A proline in a loop near the end of the target's chain was the landmark of this site, with side chains from all three CDRs of the starting nanobody gathered around it. The target was a TNase-like domain-containing protein, or possibly one domain of it. All structures and changes in binding were predicted by computation, and none was checked by measurement.

Target sequence: MYQYQATVERVVDGDTIYVTVDLGFFLTSMMKLRLRGVDTPEIRGKERPEGLKAKAFVQEKLPLGKKIVINSYKIGKYGRYIADVFFHESSENWQEILKDGINLSQLLLEKGLAEPYPVD

Starting nanobody: ELQLVESGGGLVQAGGSLTVSCAASGFTSDNYVDHWSRQAPGKERELVATIRVDGSTKYADTVKGRFTISRDNAKNTLYLQMNSLKPEDTAMYYCARYLLGRILVYYWGQGTQVTVSG

Numbering runs sequentially along each chain, not by an antibody scheme, and the proline was target P116. Each candidate was made from the best design so far, called the template, and compared with it. A mutation was carried forward only when its candidate became the template.

## Y to V at position 106

In silico, affinity declined relative to the template with Y to V at position 106. This CDR3 tyrosine had rested against target P118 and V119. The valine candidate could not be placed reliably on the target, so losing that packing is only a possible explanation.

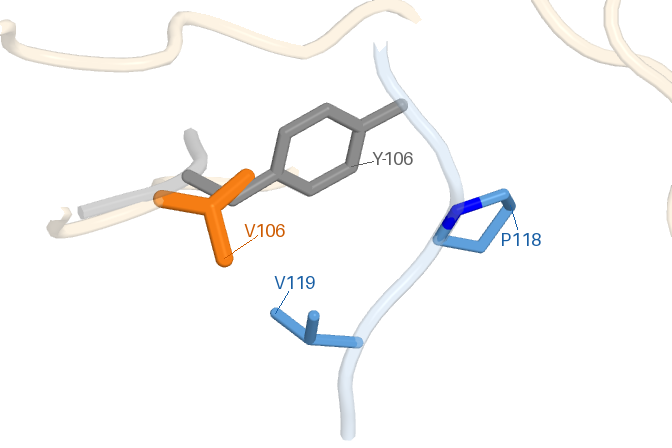
Y to V at position 106, with the old side chain gray, the new one orange, and target P118 and V119 blue. These views use one predicted model apiece and draw its polar contacts as dashes; the description keeps to bonds found in a majority of the models.

## L to Q at position 104

In our computational screen, L to Q at position 104 was predicted to weaken binding. This CDR3 leucine had packed against target S105 and Q106, its backbone hydrogen-bonded to target R36. The candidate's binding geometry was uncertain, but a polar amide may be a poor substitute for hydrocarbon here.

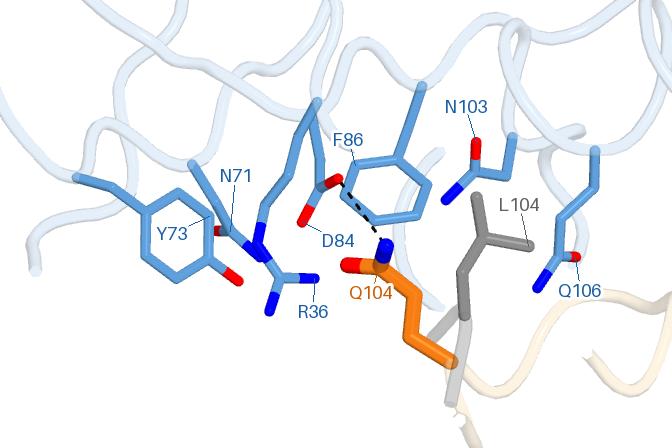
L to Q at position 104, with target R36, N103 and Q106.

## Y to V at position 98

Under Y to V at position 98, the interface was expected to become stronger. The CDR3 tyrosine had contacted target G37, L109 and P116 and hydrogen-bonded to the G37 backbone. Valine only grazed L109 and P116, but binder Y106 gained packing against target Y117, so removing the ring may have let the loop settle better. This candidate became the template.

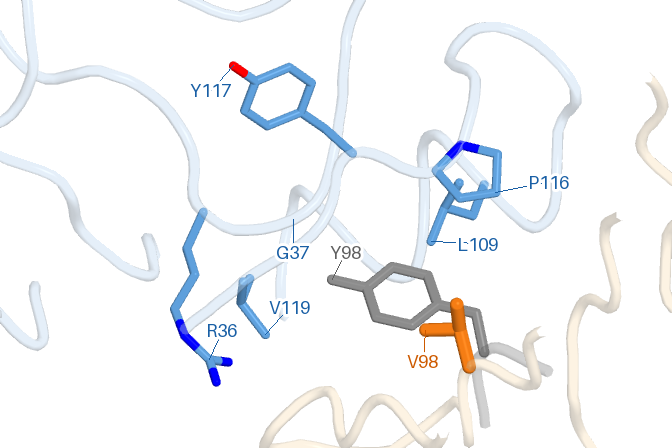
Y to V at position 98, with target G37, L109, P116 and Y117.

## R to Y at position 52

Computed affinity improved with R to Y at position 52, in CDR2. Tyrosine kept arginine's packing against target G112 and traded a salt bridge with target E115 for a hydrogen bond to the target A114 backbone. Binder T50 lost its hydrogen bond to E115, while binder K58 stopped packing there and bonded to the G112 backbone. Fitting this loop's backbone apparently mattered more than pairing with its charge. The mutation was carried forward.

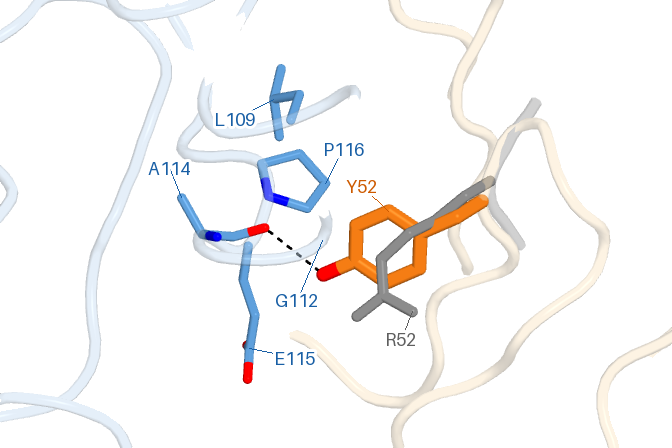
R to Y at position 52, with target G112, A114 and E115.

## K to N at position 58

The screen predicted weaker binding for K to N at position 58, also in CDR2. Lysine's hydrogen bond to the target G112 backbone gave way to one from asparagine to target E115. Although binder N31 and L100 gained contacts with target E110, lysine's reach, or its positive charge beside E115, was probably worth more.

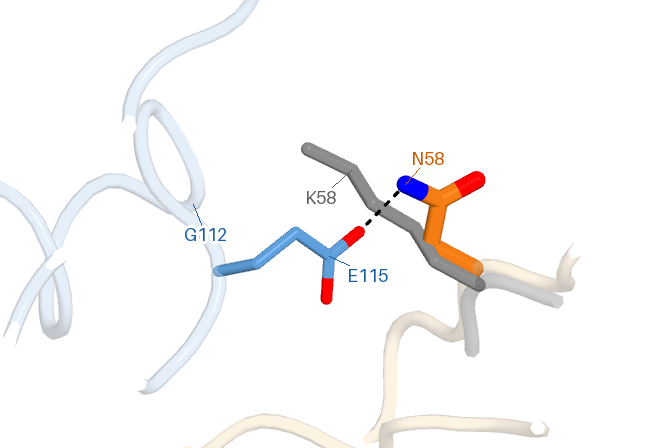
K to N at position 58, with target G112 and E115.

## R to N at position 102

With R to N at position 102, the modelled interface became weaker. This CDR3 arginine had lain against target F86 and hydrogen-bonded to the backbones of target L98 and G101. Asparagine, presumably too short to reach them, kept only the bond from its own backbone to target N103.

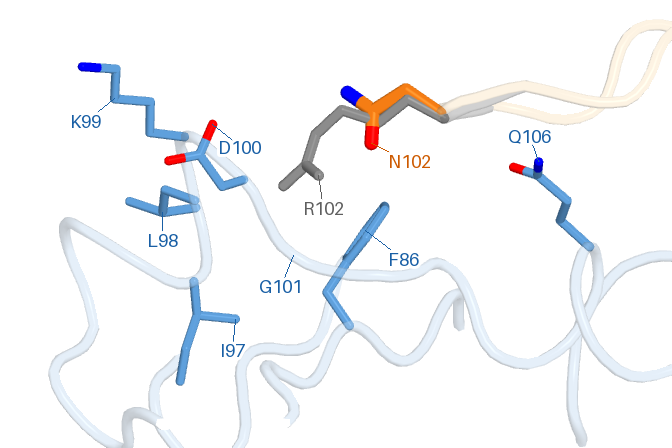
R to N at position 102, with target F86, L98 and G101.

## I to K at position 103

In silico, I to K at position 103 left affinity on par with the template, which was retained. The CDR3 isoleucine had only brushed target R36, N71, D84, F86 and N103, and lysine met target Y73 and N103 just as lightly. Such loose contact may explain the tolerance, although binder G101 lost its backbone hydrogen bond to target Q106.

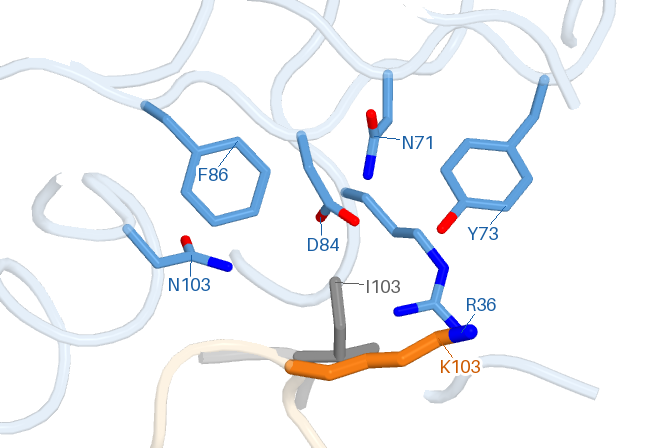
I to K at position 103, with target Y73, D84, F86 and N103.

## Y to T at position 106

Y to T at position 106 was predicted to leave binding essentially unchanged, and the template stood. By now the tyrosine packed against target G37 and P116 through V119, with hydrogen bonds to the G37 and Y117 backbones. Threonine scarcely reached V119, while binder L100 gained packing against target E110. The contacts did not explain why so much could be lost so cheaply.

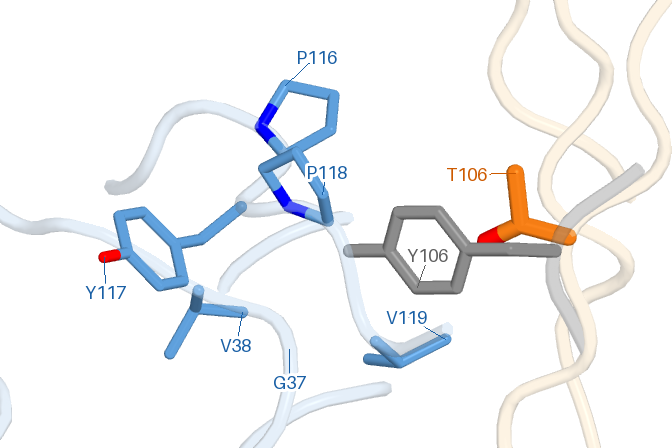
Y to T at position 106, with target G37 and P116 through V119.

## L to W at position 104

Under L to W at position 104, the interface was expected to become far weaker. Tryptophan touched the same target residues as the template's leucine (G37, S105, Q106 and L109) but lost the backbone bond to target R36. Binder V33 lost target P116, and binder R102 left target F86 and N103 while gaining target D100. The bulky ring probably pushed the binder out of position.

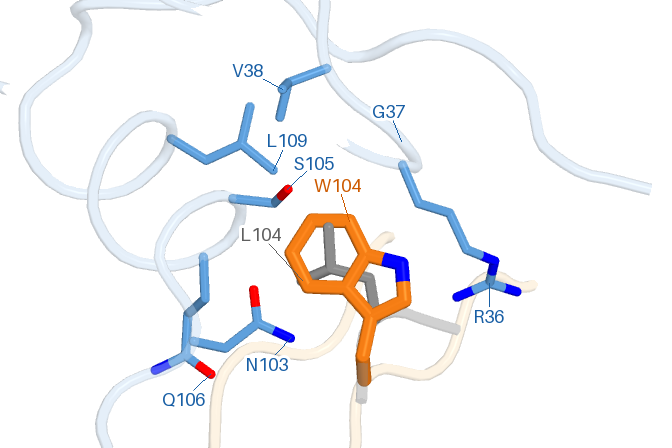
L to W at position 104, with target R36, G37, S105, Q106 and L109.

## L to Y at position 100

Computed affinity declined with L to Y at position 100, in CDR3. Tyrosine kept leucine's contacts with target Q106 and L109, packed against target E110 and bonded to its backbone, while binder I103 reached target D84. However, binder Y52 lost its packing with target G112, and binder G101 its bond to Q106. Those losses may have outweighed the gains.

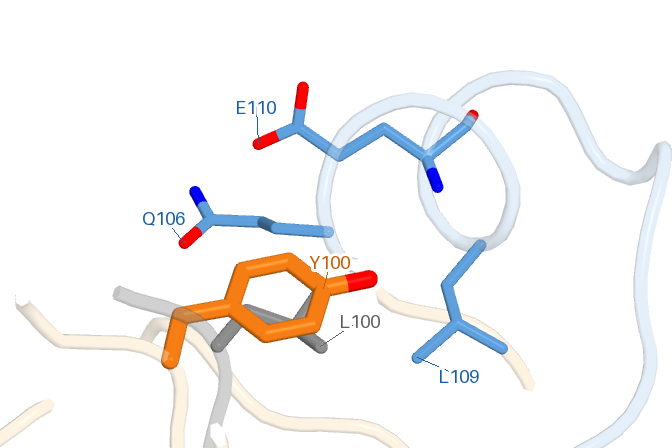
L to Y at position 100, with target Q106, L109 and E110.

## L to V at position 104

In the screen, L to V at position 104 was predicted to weaken binding. Valine held on to target R36, S105 and Q106 but fell short of target G37 and L109, suggesting that it underfilled the space. Binder G101 and Y106 also lost contacts with Q106 and G37, respectively, and gains at target E110 did not compensate.

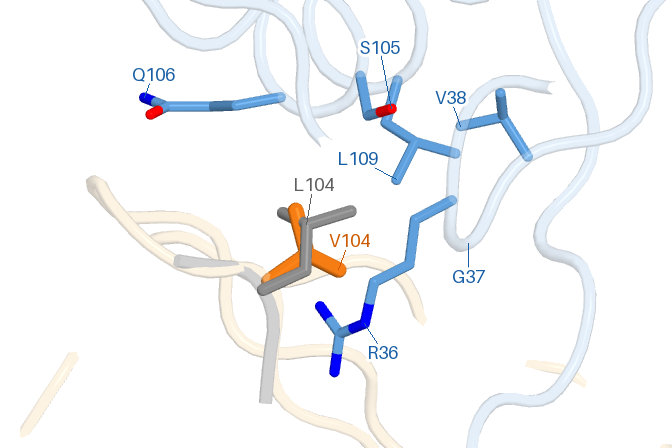
L to V at position 104, with target G37, S105, Q106 and L109.

## R to Q at position 102

The modelled interface weakened under R to Q at position 102. Glutamine preserved the contacts with target F86, L98 and N103 but missed the target G101 backbone, while binder N31 gained a bond to target E110. Arginine's longer side chain, tipped with hydrogen-bond donors, seemed better suited to spanning these backbone groups.

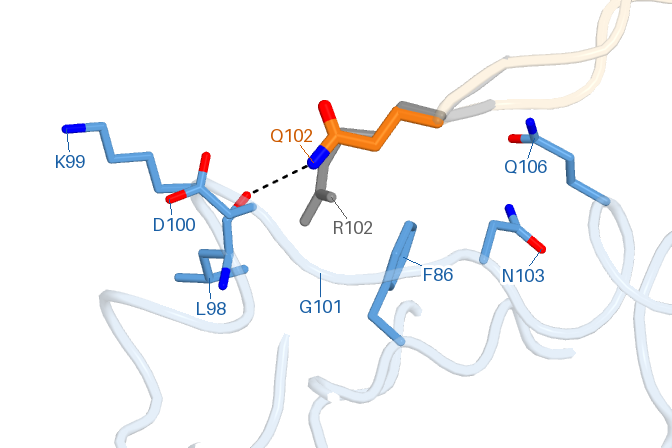
R to Q at position 102, with target F86, L98, G101 and N103.

## L to I at position 104

In silico, affinity with L to I at position 104 was about equal to the template's, so leucine stayed. Isoleucine kept the backbone bond to target R36 but packed only against target S105. Binder Y106 lost packing with target G37, and binder N31 and L100 gained target E110. Matching leucine's size may have helped, since the contacts alone did not explain why it fared better than valine.

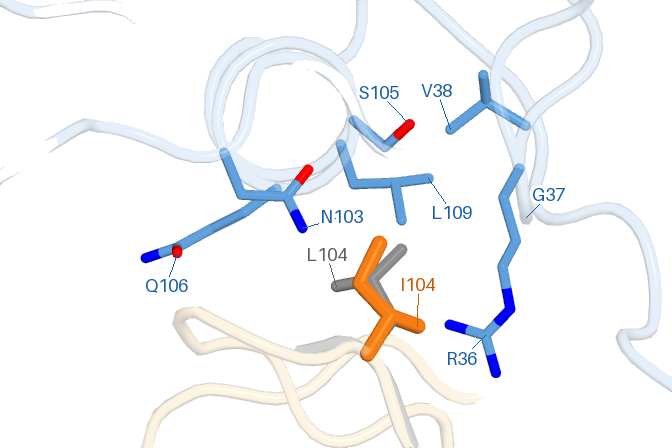
L to I at position 104, with target R36, G37 and S105.

## Y to E at position 106

Our screen predicted stronger binding for Y to E at position 106. Glutamate gave up tyrosine's contacts with target G37, P116 and Y117, kept packing against target P118 and V119, and hydrogen-bonded to the V119 backbone. A flexible chain with a polar tip may suit this edge of the site, where a ring had appeared dispensable. This candidate became the template.

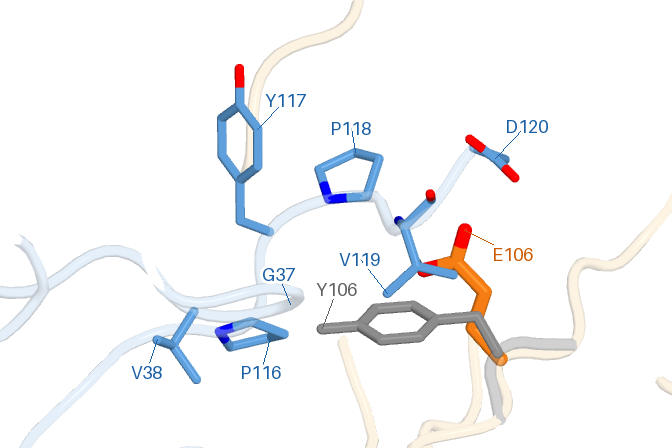
Y to E at position 106, with target G37, Y117, P118 and V119.

## L to F at position 104

With L to F at position 104, the interface was expected to become much weaker. Phenylalanine added target G37 to leucine's packing partners, target S105, Q106 and L109, but lost the backbone bond to target R36. Binder K58 also lost its bond to target G112. As with tryptophan, the ring seemed to fit only by displacing the backbone.

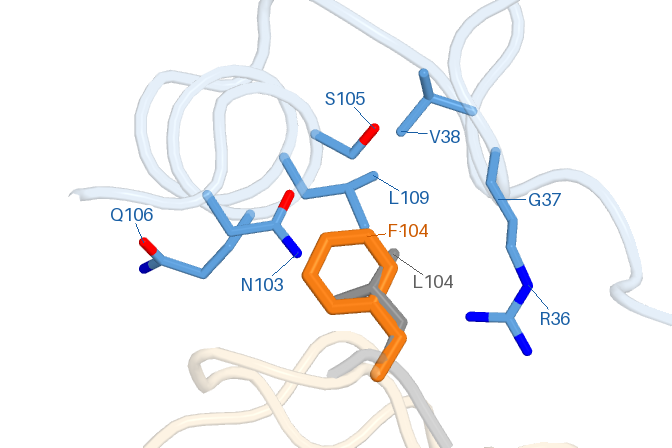
L to F at position 104, with target R36, G37, S105, Q106 and L109.

## G to L at position 101

Computed affinity improved with G to L at position 101, in CDR3. Glycine's backbone had hydrogen-bonded to target Q106, which leucine hardly touched. Instead, binder L100 exchanged its packing against Q106 for a backbone bond to it, and binder I103 settled against target F86. The benefit therefore probably came from reshaping the loop. The mutation joined the template.

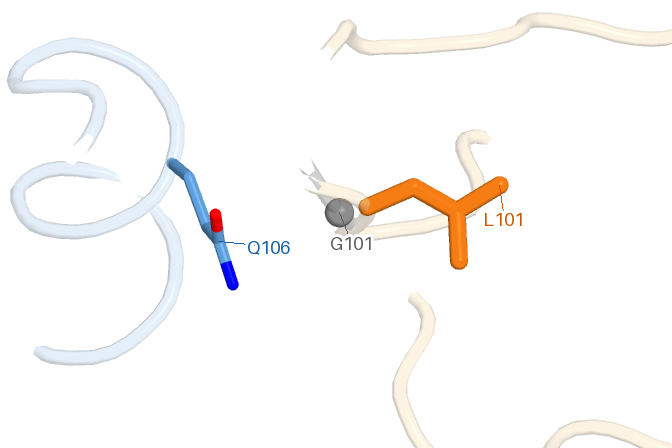
G to L at position 101, with target Q106.

## L to Y at position 104

L to Y at position 104 was predicted to weaken binding greatly. Tyrosine bonded to the target G37 backbone and packed against G37 and target V119, abandoning leucine's contacts with target R36, S105, Q106 and L109. Binder V33 and K58 gained packing, but binder N31, L100 and I103 lost contacts with target E110, Q106 and F86, respectively. Again, a ring appeared too large for the space.

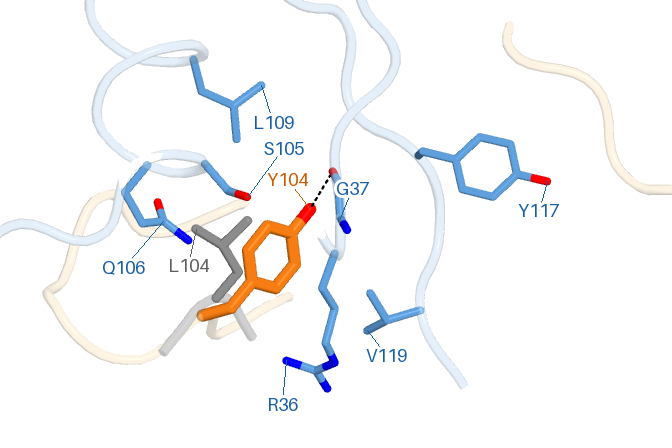
L to Y at position 104, with target R36, G37, L109 and V119.

## The resulting design

The best design carried Y to V at position 98, R to Y at position 52, Y to E at position 106 and G to L at position 101. It was predicted to bind far better than the starting nanobody, and its interface was modelled with confidence.

Final nanobody: ELQLVESGGGLVQAGGSLTVSCAASGFTSDNYVDHWSRQAPGKERELVATIYVDGSTKYADTVKGRFTISRDNAKNTLYLQMNSLKPEDTAMYYCARVLLLRILVEYWGQGTQVTVSG

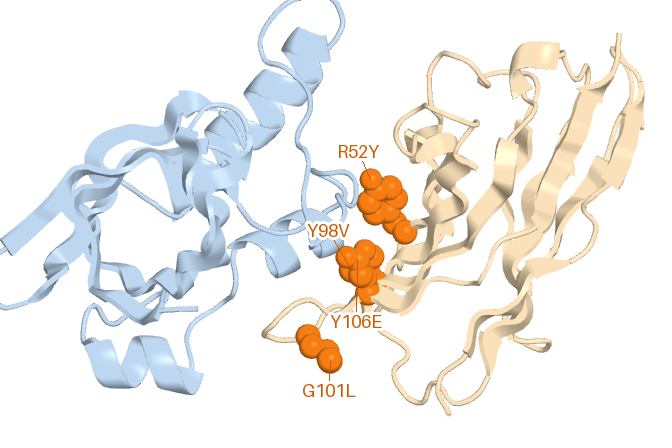
The whole final complex, with the target pale blue, the binder pale orange and the side chains that differ from the start as orange spheres.

The predictions favored a binder whose CDR3 was anchored by a medium-sized aliphatic residue at 104, leucine or isoleucine, and by arginine at 102, lying against target F86 and bonding to the backbones of target I97, L98 and G101. In CDR2, they favored tyrosine at 52 and lysine at 58, which likewise engaged target backbone, at A114 and G112. Binder V33, H35, L47 and T50 surrounded target P116, and binder D61 formed a salt bridge with target K46, though these positions were never varied.

Elsewhere in CDR3, the predictions preferred valine over tyrosine at 98, leucine at 100 and 101, and glutamate at 106, while 103 tolerated lysine. They argued against shorter amides at 58 and 102, tyrosine at 100 and valine at 104, and, with less structural certainty, against glutamine at 104 and valine at 106. Above all, they disfavored aromatic rings at 104, each of which cost the backbone hydrogen bond to target R36.